Client: The target is a DUF5611 domain-containing protein, with this sequence: MQIQPIKRGHGKNLEGDGLRRILADVFGEEHVGESSGKYEVFYGALNPLRTWLEGKGLAVETIMKKDVDEEVARDTIKKYNQFLDRATGYTAKERIKRARKGG

The starting minibinder is: NHLTRAQKIKLAYRKTINQFFYILLEKGNESQEKQFKMFKSALLNFKADLKRIGATKKQFKKGMRDALEVLLEASKAFKDSYIAEFKRIAQ

Consultant: All structures and binding outcomes here are computed predictions rather than measurements.

Client: Does the Q32E variant bind the target less or more avidly than the starting design?

Consultant: More avidly, by prediction, so the mutation is kept. Gln32, in the binder's second helix, only grazes target Ile96. Glu32 rests against Ile96 and forms a salt bridge with target Arg100. That charge pairing probably outweighs the loss of another, between binder Lys10 and target Glu70.

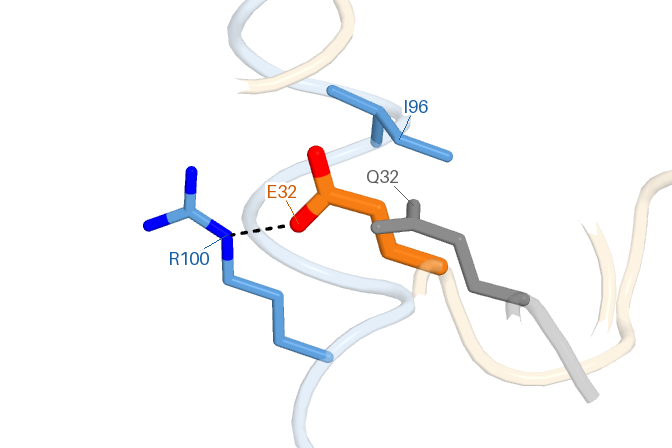
Q32E beside target Ile96 and Arg100, with the old side chain gray, the new one orange and target residues blue. The close-ups each come from a single predicted structure, whose polar contacts are dashed; the text follows the consensus of the predictions, so the two can differ.

Client: Say what N29G does to the interaction.

Consultant: It greatly tightens the predicted interaction and is carried forward. Binder loop residue Asn29 touches target Gln2 and hydrogen-bonds to Gln4, whereas Gly29 hardly reaches Gln2. The binder shifts, and its Arg14, Ile17 and Asn18 gain contacts with target Asp69, Glu70 and Asp67, respectively. Glycine's flexibility may let the first helix settle better.

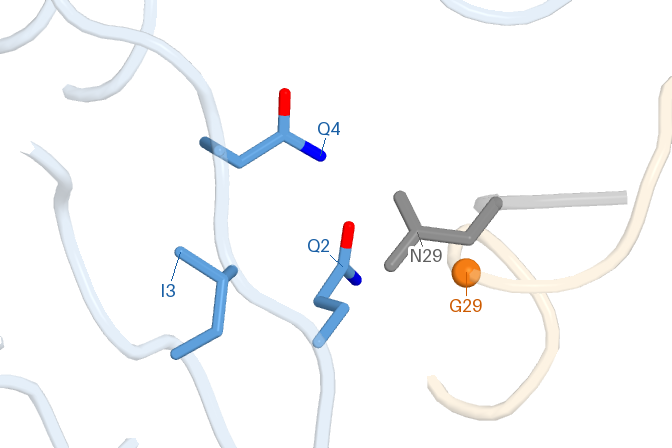
N29G with target Gln2, Ile3 and Gln4.

Client: Tell me if R14V with E26W compromises binding.

Consultant: Yes, predicted binding is badly compromised. In the binder's first helix, Arg14 forms salt bridges with target Asp67 and Asp69, while Glu26 lies along the target strand from Thr62 to Met64 and hydrogen-bonds to the Met64 backbone. The variant has no reliable placement on the target, and either mutation could be responsible.

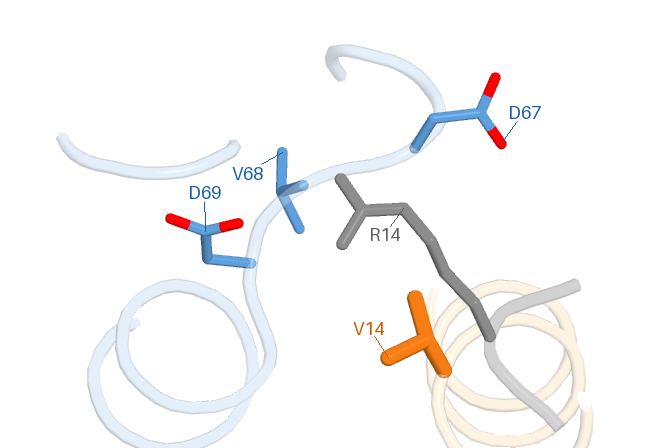
R14V with target Asp67, Val68 and Asp69.

Client: Relative to the best design so far, would N18V be expected to raise or lower binding?

Consultant: Lower it, most likely by a lot. Asn18, in the binder's first helix, hydrogen-bonds to the backbone of target loop residues Asp67 and Val68. Valine's side chain cannot do that, and merely brushes target Lys65 and Lys66 as the binder shifts. The amide appears to hold the helix against this loop.

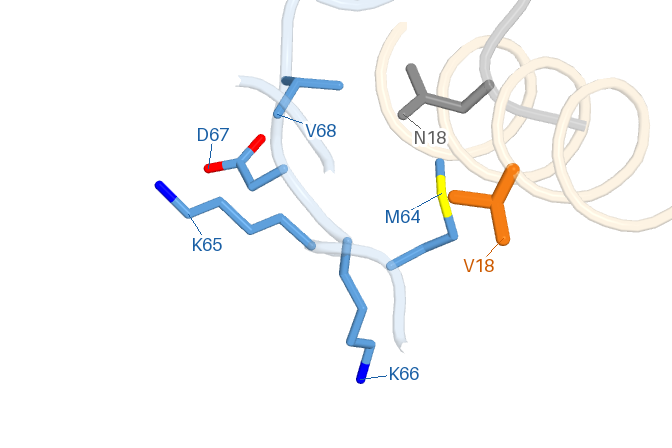
N18V with the target stretch from Met64 to Val68.

Client: Is E26M bad news for binding?

Consultant: Yes, the prediction is very bad news. Methionine cannot reproduce binder Glu26's hydrogen bond to the target Met64 backbone. That may matter in this particular design, but without a dependable model of the complex the cause is uncertain.

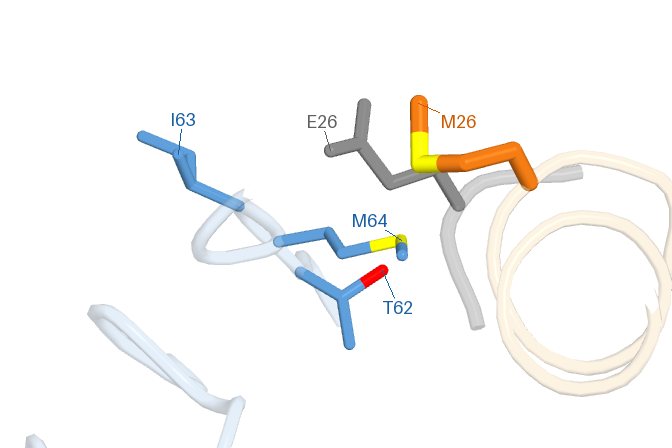
E26M with target Thr62, Ile63 and Met64.

Client: Can the Y22A variant out-bind the best design so far?

Consultant: No, it is predicted to fall short. Tyr22, in the binder's first helix, only skims target Met64, as does alanine. Binder Glu26 loses its contact with target Thr62, but the contacts at position 22 itself do not explain the drop.

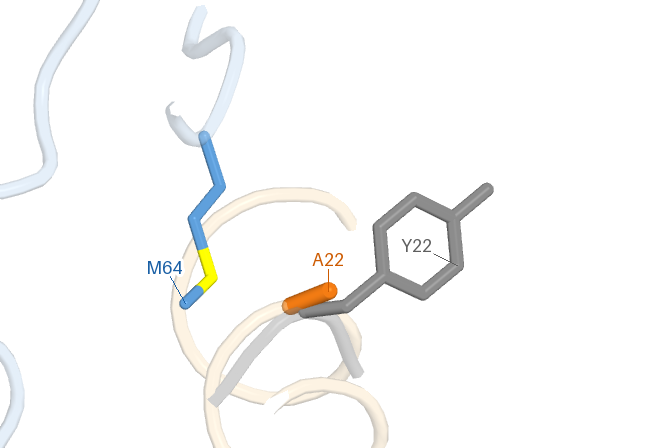
Y22A with target Met64.

Client: With I17K and F21Y together, does the binder hold the target less or more avidly?

Consultant: Far less avidly, by prediction, with no convincing bound arrangement. In the binder's first helix, Ile17 leans on target Glu70, and Phe21 sits among target Met64, Ala73, Arg74 and Ile77. A new charge or hydroxyl may disturb this packing, though the round cannot separate the two.

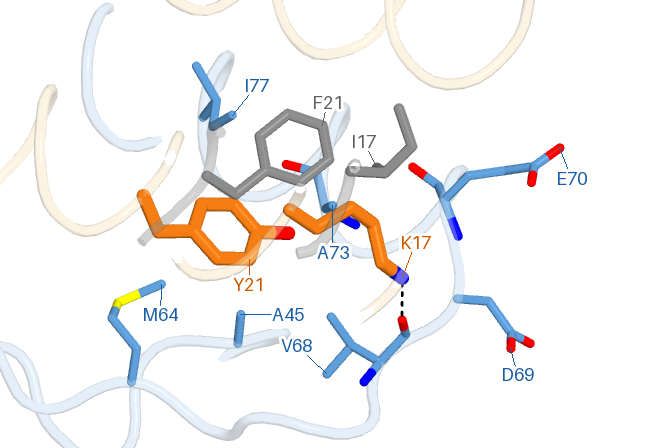
I17K and F21Y with target residues including Met64, Glu70, Ala73 and Ile77.

Client: Say what E26I does to the interaction.

Consultant: It sharply loosens the predicted interaction. Isoleucine is branched and nonpolar, with nothing to replace binder Glu26's hydrogen bond to the target strand. Again, no trustworthy complex emerges to show whether that is the cause.

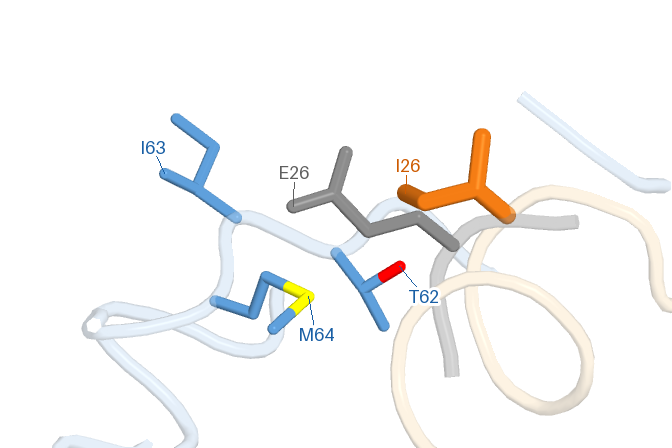
E26I with target Thr62, Ile63 and Met64.

Client: Tell me if G28K compromises binding.

Consultant: Yes, severely, according to the prediction. Binder loop residue Gly28 scarcely meets target Gln2, while Lys28 gains hydrogen bonds to Gln2 and Thr62. Among the changes elsewhere, binder Tyr13, Phe21 and Leu25 lose interactions with target Glu70, Arg74 and Ile77, respectively. The loop may need glycine's backbone freedom more than extra contacts.

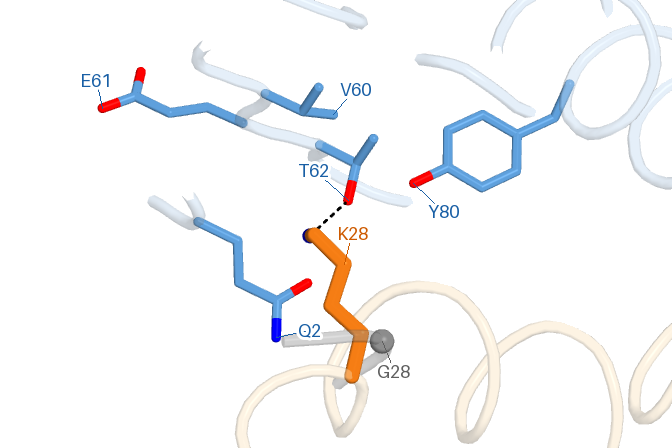
G28K with target residues including Gln2 and Thr62.

Client: Would Y13H with R14E be expected to raise or lower binding?

Consultant: Lower it, most likely steeply. In the binder's first helix, His13 keeps the packing and hydrogen bond that Tyr13 makes with target Glu70. Glu14, however, finds no stable partner, so the salt bridges to target Asp67 and Asp69 disappear. Repulsion from that acidic loop is plausible, although R14E is not tested alone.

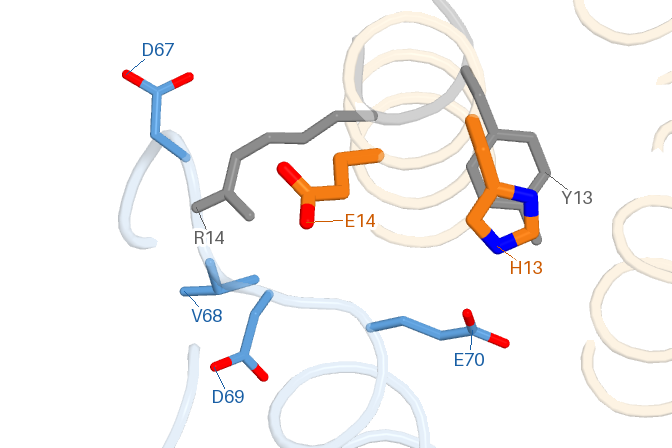
Y13H and R14E with target Asp67, Val68, Asp69 and Glu70.

Client: Can the F21A variant out-bind the best design so far?

Consultant: Yes, by a wide predicted margin, and it joins Q32E and N29G. Binder Ala21 still touches target Met64 and Ile77 but gives up Ala73 and Arg74. Some contacts elsewhere go too, while binder Arg14 gains a hydrogen bond to the target Val68 backbone and binder Val70 meets Arg74. A small nonpolar side chain probably lets the helix seat more comfortably than a ring does.

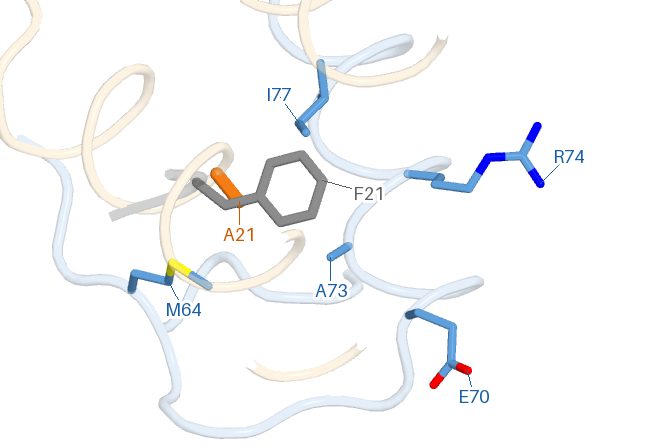
F21A with target Met64, Glu70, Ala73, Arg74 and Ile77.

Client: Does a variant with L24K and A77G bind less or more avidly than that?

Consultant: More avidly, by prediction, and both are kept. Leu24, in the binder's first helix, lies against target Ile77 and Tyr80. Lysine's long chain retains Tyr80 and adds a hydrogen bond to target Asn81, despite the nearby positive charge of target Arg95. In a binder loop, Ala77 rests on target Ala92 and Ile96, which Gly77 only grazes. Neither mutation can be credited alone.

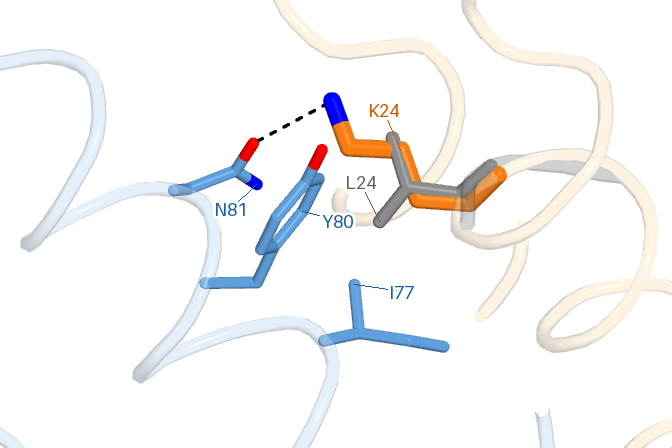
L24K with target Ile77, Tyr80 and Asn81.

Client: Say what E26V does to the interaction.

Consultant: Nothing notable; the predicted interaction holds, and Glu26 stays. Valine loses the packing against target Ile63 and Met64 and the backbone hydrogen bond, while binder Tyr22 now rests on Met64, perhaps compensating. So that bond is not always essential. The earlier replacements sit in a design without F21A, L24K and A77G, which may explain the difference.

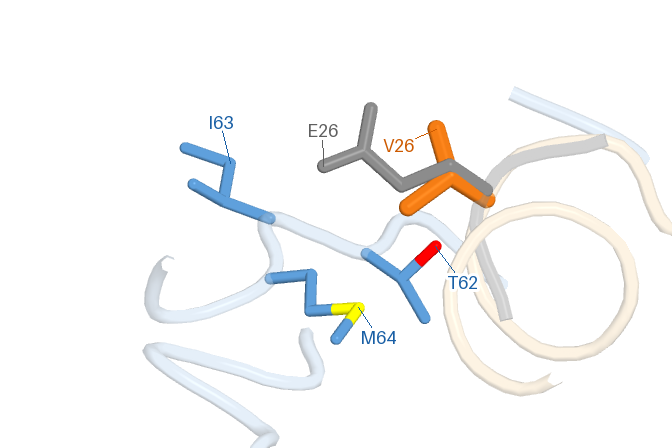
E26V with target Thr62, Ile63 and Met64.

Client: Tell me if Y22G compromises binding.

Consultant: No, predicted binding is intact, though the mutation is not adopted. Binder Tyr22 and its glycine replacement both make only glancing contact with target Met64. Given alanine's earlier cost, tolerance here may also depend on the surrounding design.

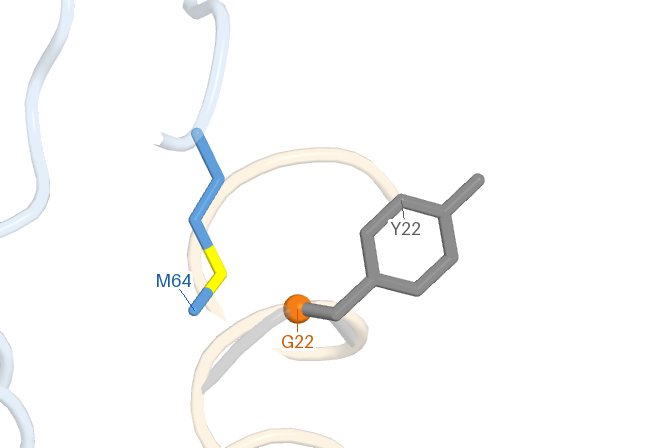
Y22G with target Met64.

Client: Would K79S be expected to raise or lower binding?

Consultant: Neither; it would likely leave binding about the same, so Lys79 remains. This binder loop lysine lies against target Arg100, bringing two positive charges together. Serine removes the repulsion but also most of the contact, and the effects may cancel.

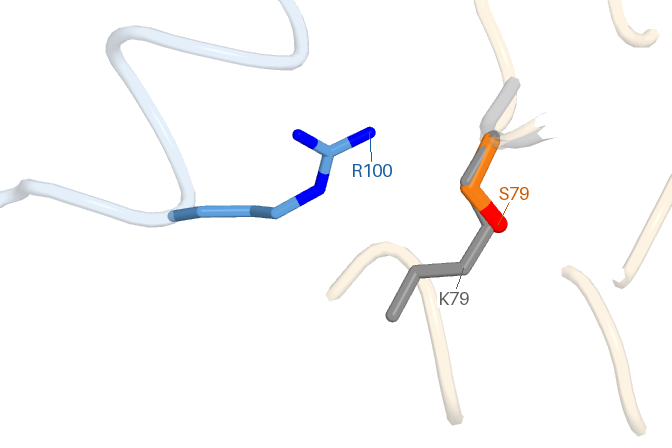
K79S with target Arg100.

Client: Is K24L with L25F bad news for binding?

Consultant: No, the prediction is neither good nor bad, and the pair is not kept. Binder Leu24 regains target Ile77 and avoids the repulsion from Arg95, but loses the hydrogen bond to Asn81. Binder Leu25 occupies a largely nonpolar patch of target Leu46, Met64, Thr76 and Tyr80. Phe25 also reaches target Thr62 and Ile77 but loses a backbone hydrogen bond to Thr62. These trades may balance.

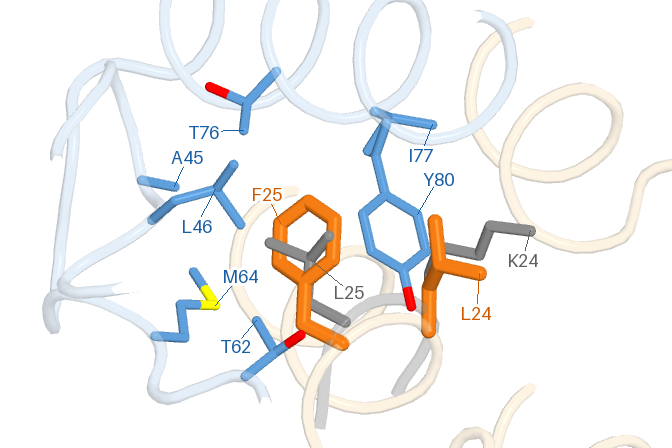
K24L and L25F with target residues including Leu46, Met64, Ile77 and Tyr80.

Client: Can a variant with L25Y and E73D out-bind the best design so far?

Consultant: No, it falls short in the prediction. Binder Tyr25 keeps leucine's contacts and adds hydrogen bonds to the backbone of target Thr76 and Ile77. In the binder's third helix, shortening Glu73 to aspartate loses contact with target Ile77 and the side-chain hydrogen bond to Asn81. The shorter reach, the cost of burying a hydroxyl, or both could be responsible.

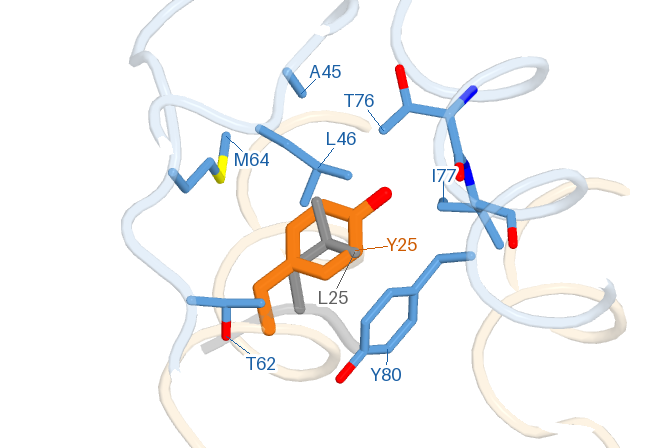
L25Y with target residues including Leu46, Thr76, Ile77 and Tyr80.

Client: Which design is best overall?

Consultant: The one carrying F21A, L24K, N29G, Q32E and A77G, predicted to bind far better than the start: NHLTRAQKIKLAYRKTINQFAYIKLEKGGESEEKQFKMFKSALLNFKADLKRIGATKKQFKKGMRDALEVLLEASKGFKDSYIAEFKRIAQ

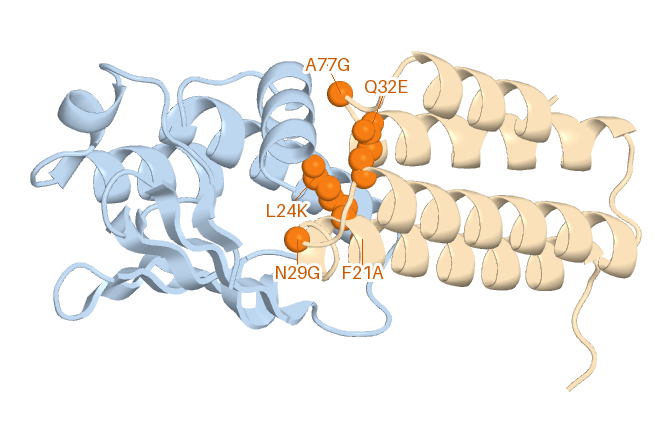
The final complex, with the target pale blue, the binder pale orange and side chains that differ from the start as orange spheres.

Client: What does this target want from a binder?

Consultant: The predictions favor a first helix that matches both polar and nonpolar parts of the target. Binder Arg14 offers positive charge to target Asp67, Asp69 and Glu70, and binder Asn18 offers an amide to the loop backbone there. A small alanine at binder position 21 suits target Met64 and Ile77, while a larger hydrophobic residue at 25 fills the patch around target Leu46 and Tyr80.

Around that core, they favor glycines at binder positions 28 and 29, and Glu32 opposite target Arg100. Binder Lys24 and Glu73 both reach target Asn81, though their support, like that for Gly77, comes from paired mutations. Glutamate is the safest choice at binder position 26, beside the target strand, while 22 and 79 tolerate a smaller residue in the final design.

On the binder, the predictions argue against valine at 18, lysine at 28 and a bulky ring at 21. They also disfavor the combinations that remove Arg14, put lysine at 17 or shorten Glu73. Extra contacts alone do not ensure better predicted binding, and both large gains come from smaller side chains.